Changing a minibinder against a putative helicase from Micrococcaceae

The target is a putative helicase from Micrococcaceae, possibly just one domain of it.

Target sequence: MMVRNALFRRVELFADERDRILGELDEVSGWDADAWADAMDDYFDAYDDIYTDAEARSPKLVQIDDNVREHPGIWKVQQTFADPEDNFDWGIRAEVDLAASDDAGYPVLKILSVGEF

Starting binder sequence: SLEELENLTRPVVEAAYDVLERYKKAGKTEEYKQLEAELAVFDDILEENYAKGLFAANKALVASFAASVASR

Structure prediction before any mutation:
């Protein structure tokens, strides 16, 4: 639930085109306001809307790869966007640092990509 | 830990969203809105307790929410 909430907060900010707020969250991983704005430009060239209702928030749109053999202490996570054409071909890929999250008291994410799969 | 909390919450959250889908298909708009609001409160309290290191409080919260979902 915690990881899903952190990812979906970014979807909500993306829907509101809040590139500066997103940049403040993710600039340490290289995803500054300009990077988020570029992703928004590309997404909104392809689709007219991004949904944020209960169906868009469904846990079915979140994938968590907890393969601790390959990434000890790191979860690879993906949030899929709910687009108006039901293509489900765009989203956020990130890593969650489990130890850093426990130290911080919230999920610590590193954005890997925001784009087409 | 975040790992323990995600594992603890995963089944009850999946069940809650299954119930939301059932309410939508049945046209039970008020029941849908009520569960959506309860889920939002659950999320807020869960995050607050995690930030404070209160894992036992979150175990109790998850059990209470799971019972609410199961009663529907």
């Amino acid at each position: 639930m915690m990881v899903r909430n952190a990812l979906f907060r970014r979807v909500e900010l993306f829907a509101d085109e809040r590139d500066r707020i997103l940049g403040e969250l993710d600039e340490v991983s290289g995803w500054d306001a300009d990077a988020w704005a570029d992703a928004m430009d590309d997404y909104f060239d392809a689709y007219d809307d991004i949904y944020t209702d209960a169906e868009a928030r469904s846990p079915k749109l979140v994938q968590i790869d907890d393969n601790v053999r390959e990434h000890p202490g790191i979860w690879k996570v993906q949030q899929t966007f709910a687009d108006p054409e039901d293509n489900f071909d765009w989203g956020i890929r990130a890593e969650v640092d489990l130890a850093a999250s426990d130290d911080a008291g919230y999920p610590v994410l590193k954005i890997l990509s925001v784009g087409e799969f | 830990s975040l790992e323990e909390l995600e594992n603890l919450t995963r089944p009850v959250v999946e069940a809650a969203y299954d119930v939301l889908e059932r309410y939508k298909k049945a046209g039970k708009t008020e029941e849908y809105k009520q569960l959506e609001a309860e889920l939002a409160v659950f999320d807020d309290i869960l995050e607050e307790n995690y930030a404070k290191g209160l894992f036992a409080a979150n175990k109790a919260l998850v059990a209470s929410f799971a019972a609410s979902v199961a009663s529907r």

Every structure and outcome here is a model's prediction, and none has been checked by experiment.

1. What do T9W, Y17P and D43T together do to complex formation, relative to the parent (the best design so far)? Result: Complex formation is predicted to be disfavoured. In the binder's first helix, Tyr17 lies against target Arg57, Ser58 and Pro59, whereas proline reaches only Pro59 and may strain the helix. Binder Trp9 loses threonine's hydrogen bond to the backbone of target Met1, and Thr43, in the second helix, only grazes that methionine. Any of these could contribute.

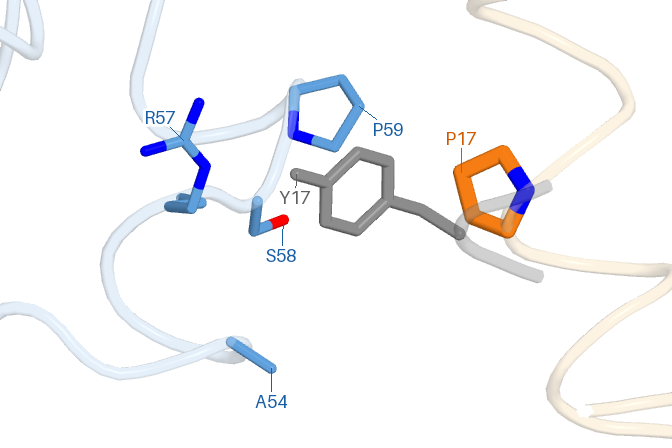
Y17P beside target Ala54, Arg57, Ser58 and Pro59, with the old side chain gray, the new one orange and the target's residues blue. The close-ups each come from a single predicted structure, whose polar contacts are dashed; the text counts only contacts that most of the models share.

2. Do L39F, E47Q and Y50L, all in the second helix, improve recognition of the target? Result: No, predicted recognition worsens. Binder Tyr50 hydrogen-bonds to target Ser101 and Asp102 and rests on Met2, Gly105 and Tyr106. Leucine has no hydroxyl and keeps only Met2 and Gly105. Binder Gln47 also drops a hydrogen bond to target Asn5. These losses may outweigh the new contact between binder Phe39 and target Arg4.

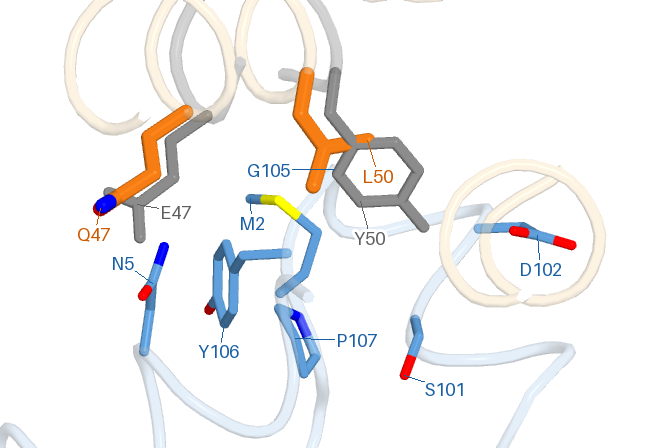
Y50L and E47Q with target Met2, Asn5, Ser101, Asp102, Gly105 and Tyr106.

3. How does a binder with E3A and E47D compare with the parent? Result: It probably outperforms the parent, and both changes are carried forward. Binder Ala3 still touches target Trp75 and Leu98, a nonpolar patch that may suit it better than glutamate. The shorter Asp47 keeps both the contact with target Met2 and the hydrogen bond to Asn5. Nearby, binder Asp43 gains a salt bridge to target Arg4. Neither change can be credited alone.

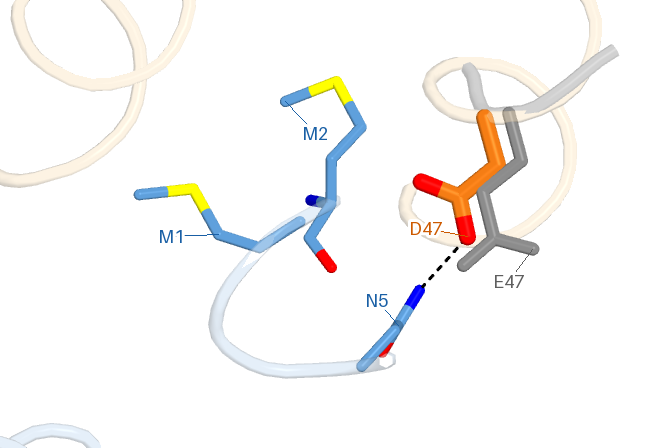
E47D with target Met1, Met2 and Asn5.

4. Is the A16V, Y17G variant a gain, a loss or neutral for binding? Result: A predicted loss. Binder position 16 makes no lasting target contact with either side chain. The parent's Tyr17 covers target Arg57 to Pro59 and hydrogen-bonds to the backbone of Ala54, while glycine merely brushes Pro59 and Lys60. Removing the ring, and putting flexible glycine in a helix, is the likelier cause.

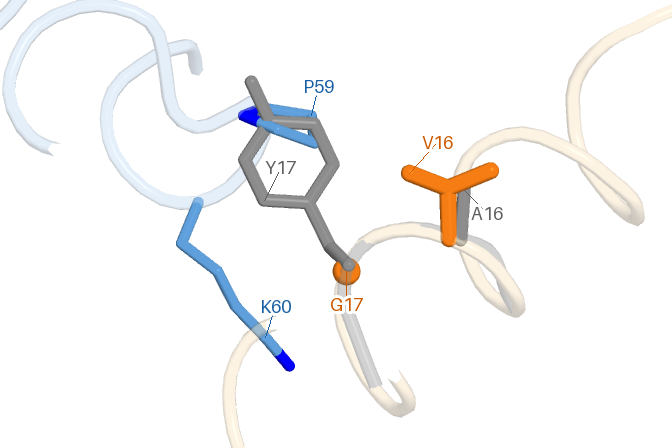
Y17G and A16V near target Pro59 and Lys60, with the parent laid onto the variant's pose.

5. Does the A3K, Y17K variant hold the target more tightly? Result: Seemingly not; its predicted grip loosens greatly. The variant cannot be placed on the target with confidence, so its contacts are unknown. Lysine in place of binder Tyr17 would trade a flat ring for a positive charge near target Arg57 and Lys60, which may be unfavourable, though A3K could also contribute.

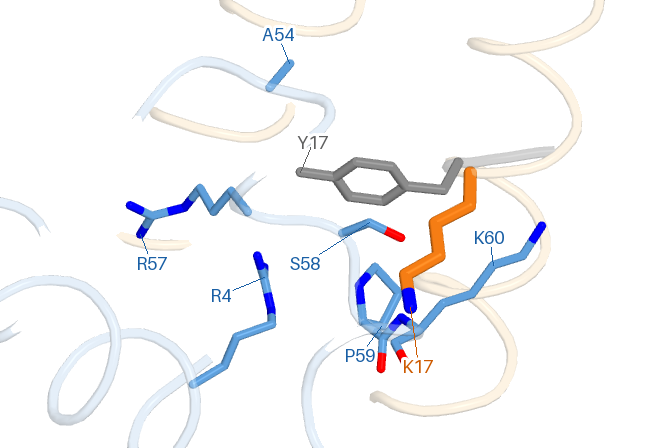
Y17K near target Ala54, Arg57, Ser58, Pro59 and Lys60, with the variant laid onto the parent's pose.

6. What happens to complex formation with L2P, Y32R and Y50F? Result: It is predicted to be strongly disfavoured. Binder Phe50 keeps the ring's packing but, lacking the hydroxyl, loses the hydrogen bonds to target Ser101 and Asp102. Binder Pro2 gives up leucine's contacts with target Met2, Val3 and Pro107 and its backbone hydrogen bond to Asp102. Binder position 32 had little contact to lose, so the damage plausibly centres on the two bonds' shared partner, target Asp102.

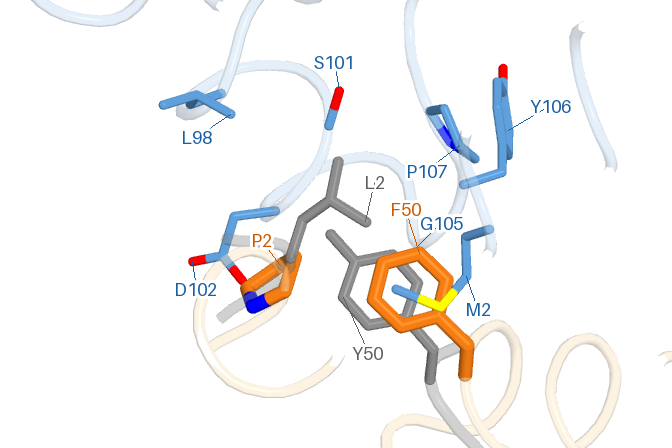
Y50F and L2P with target Met2, Ser101, Asp102, Tyr106 and Pro107.

7. Do E6Y, V13L and Y17H, along the first helix, confer better recognition? Result: No, predicted recognition becomes much worse. Binder Glu6 hydrogen-bonds to the backbone of target Val3; tyrosine loses that bond and the packing on Met2 and Val3. Binder Leu13 meets target Arg4 where valine met Pro59. Binder His17 still covers target Arg57 to Pro59 but misses the bond to Ala54. The two lost hydrogen bonds may both matter.

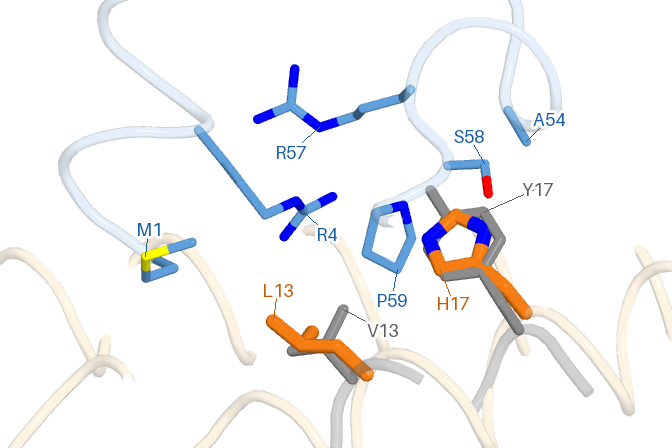
Y17H and V13L with target Arg4, Ala54, Arg57, Ser58 and Pro59.

8. How does a binder carrying E6A and Y17K measure up to the parent? Result: It probably falls far short. Binder Ala6 touches only target Trp75, leaving Met1 to Val3 and losing the backbone hydrogen bond. Binder Lys17 contacts target Pro59 and Lys60 but leaves Ala54, Arg57 and Ser58. Two separate anchors appear to weaken at once.

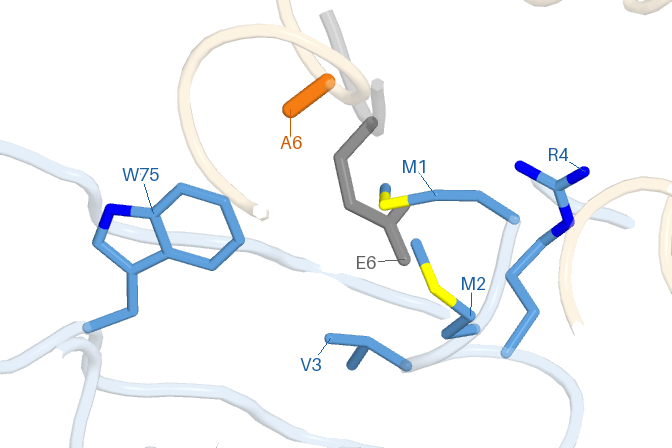
E6A with target Met1, Met2, Val3, Arg4 and Trp75.

9. Should the L2I, Y17E, Y50H variant be labelled a gain, a loss or neutral? Result: A large predicted loss. No reliable binding arrangement emerges, so there are no new contacts to inspect. Binder Leu2, Tyr17 and Tyr50 each combine packing with hydrogen bonding in the parent, and replacing all three may remove too much support.

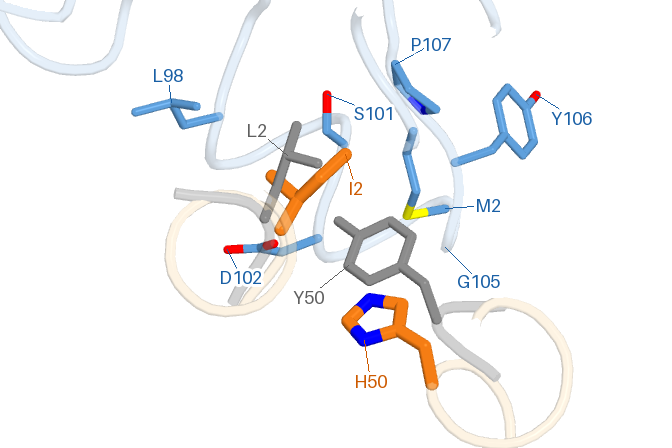
L2I and Y50H with target Met2, Ser101, Asp102, Tyr106 and Pro107.

10. Do A16V, A40K and A66G, one in each binder helix, tighten the hold on the target? Result: Seemingly yes; the predicted hold is tighter, and all three join the parent. None of these positions touches the target consistently, before or after. Binder Tyr17 gains packing on target Ala54 and loses it on Arg57, but the contacts do not explain the improvement. The presence of A16V here does point to Y17G as the trouble in round 4.

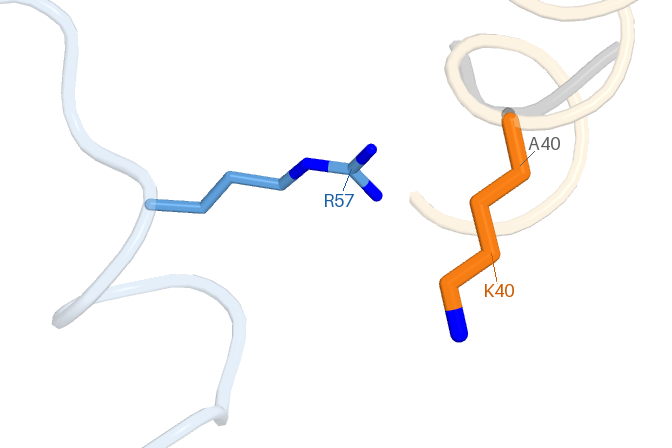
A40K with target Arg57.

11. How do R10D and L46I affect complex formation? Result: It is predicted to be strongly disfavoured. Binder Arg10 only skims target Ile64 and Trp75, while aspartate forms a salt bridge with Arg4. Binder Ile46 packs on target Met1, which leucine hardly touched. These apparent gains leave the outcome unexplained, although both new residues generally favour helices less than the old ones.

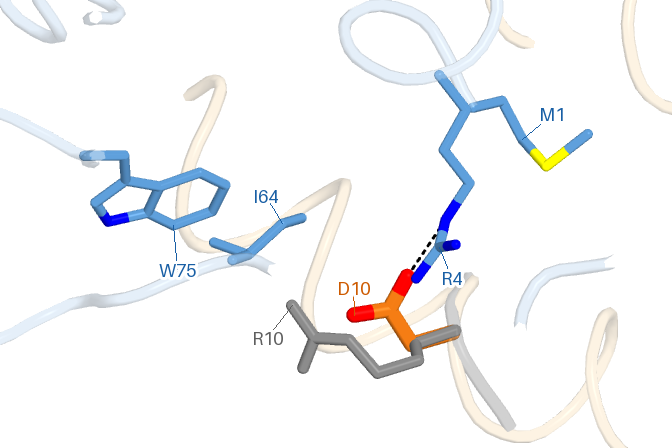
R10D with target Met1, Arg4, Ile64 and Trp75.

12. Is the target recognised better with L5R and R10L? Result: No, recognition is predicted to worsen. Binder Arg5 still lies against target Met2, but a charged side chain may suit that oily neighbour less than leucine does. Binder Leu10 makes only glancing contact with target Pro59, adding little in return.

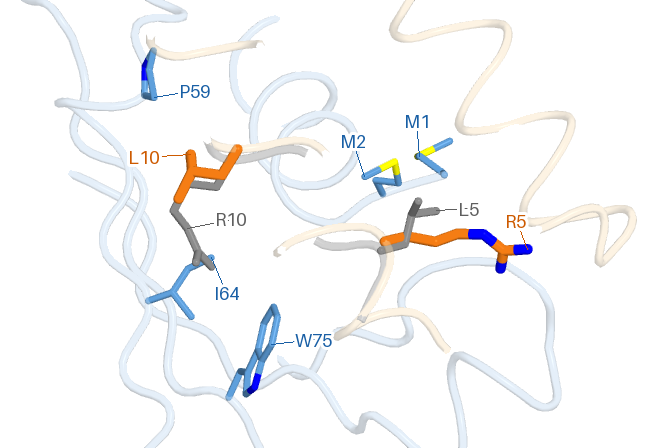
L5R and R10L with target Met1, Met2, Pro59, Ile64 and Trp75.

13. Where does a binder with L5R, L39F and L46Y stand against the parent? Result: It probably performs much worse. This time binder Arg5 loses target Met2 altogether. Binder Phe39 reaches target Met1, but Tyr46 scarcely touches it, and Tyr50 loses its bond to the backbone of target Ser101. The larger side chains may disturb how the helices settle around the target's first residues.

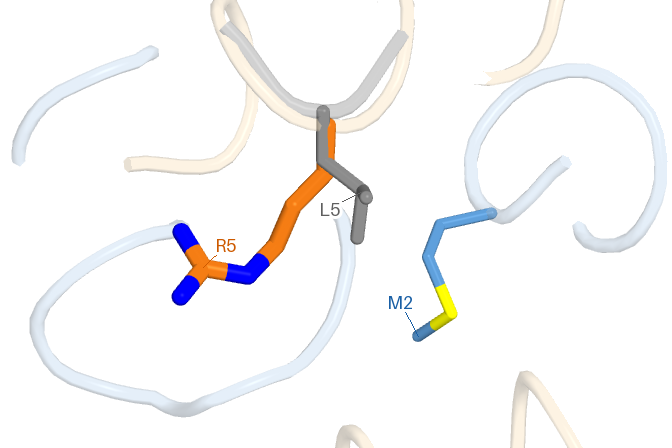
L5R with target Met2.

14. Do E36R and L46V in the second helix amount to a gain, a loss or neither? Result: A predicted loss. Binder position 36 touches target Ala54 with either charge, and position 46 remains at the fringe of target Met2. The contacts offer little explanation. The charge reversal or valine's weaker preference for helices could be responsible.

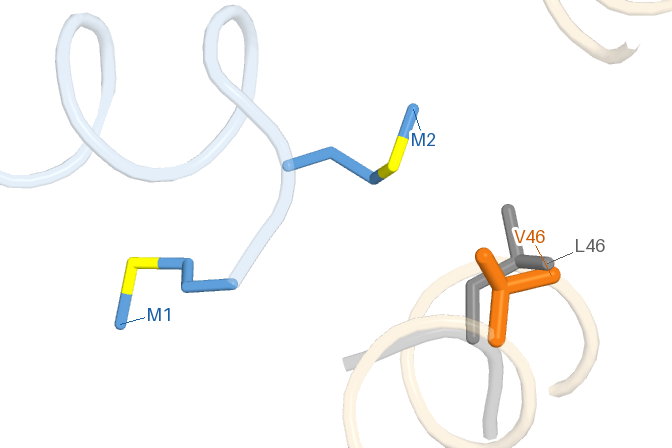
L46V with target Met1 and Met2.

15. Does the E6Q, L46A variant grip the target more firmly? Result: Seemingly not; its predicted grip stays similar, and the parent is kept. Binder Gln6 loses target Met2 but retains the backbone hydrogen bond to Val3 and the packing on Val3 and Trp75. Since tyrosine and alanine both lost that bond, it may matter more than the charge. Binder Ala46 hardly meets the target, suggesting that little bulk is needed there.

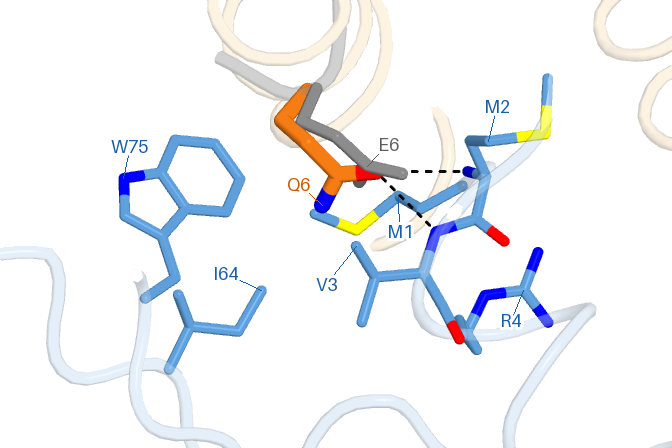
E6Q with target Met1, Met2, Val3 and Trp75.

16. What is the effect of K24Y and Y32M on complex formation? Result: It is predicted to be disfavoured. Binder Lys24, late in the first helix, forms a salt bridge with target Glu55 that uncharged tyrosine cannot replace. Binder Met32 loses tyrosine's faint contact with target Ala54 and Glu55. The missing charge pair is a plausible cause, though it is not tested alone.

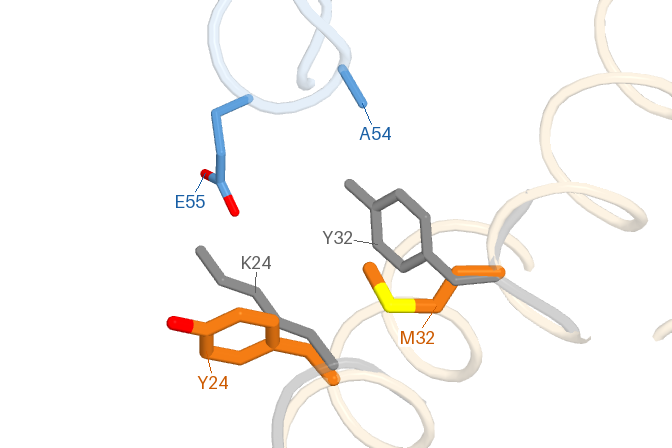
Y32M and K24Y with target Ala54 and Glu55.

17. Do A3K and N7E improve recognition? Result: No, predicted recognition is about the same, and neither is kept. Binder Lys3 stays on target Trp75 and trades Leu98 for a salt bridge with Asp66. Binder Glu7 loses only a marginal contact with target Trp75. Lysine thus seems tolerated at position 3, which casts suspicion on Y17K in round 5.

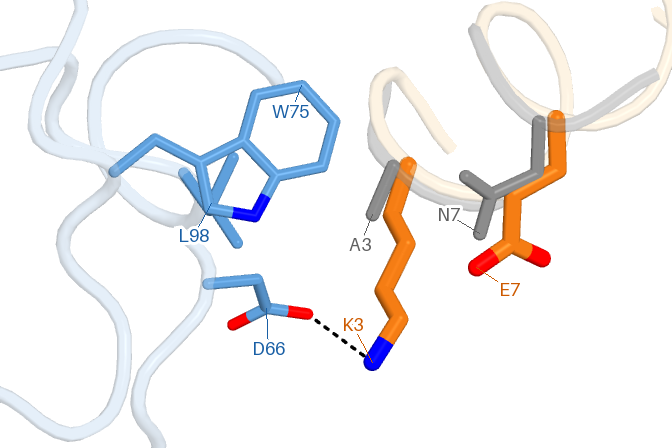
A3K and N7E with target Asp66, Trp75 and Leu98.

The best design comes from round 10 and carries E3A, A16V, A40K, E47D and A66G. It is predicted to bind far better than the starting binder, with a confidently modelled interface.

Final binder sequence: SLAELENLTRPVVEAVYDVLERYKKAGKTEEYKQLEAELKVFDDILDENYAKGLFAANKALVASFGASVASR

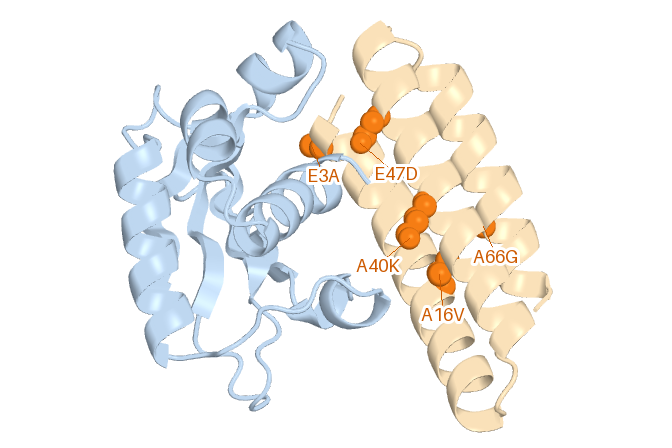
The final complex, with the target pale blue, the binder pale orange and the side chains that differ from the start as orange spheres.

What does this target want from a binder? Although every round combines changes, the predictions consistently favour keeping two binder tyrosines, each offering a ring and a hydroxyl. Tyr17 sits on target Ala54, Ser58 and Pro59, while Tyr50 packs on target Met2, Gly105 and Tyr106 and bonds to Ser101 and Asp102. They also favour nonpolar leucines at binder positions 2 and 5 against target Met2, and glutamate or glutamine at position 6 to bond with the backbone of target Val3.

Around these anchors, the favoured design places binder Ala3 (lysine also seems acceptable) by target Trp75 and Val13 by target Pro59. Its polar pairs join binder Asp47 to target Asn5, binder Asp43 to target Arg4, and binder Lys24 to target Glu55.

The predictions argue against replacing either tyrosine or Leu2, putting arginine at binder position 5, or removing the hydrogen bond at position 6. Variants that replace binder Arg10, or put isoleucine, valine or tyrosine at position 46, also fare worse, for less certain reasons. An added salt bridge or contact is not by itself enough to improve predicted binding.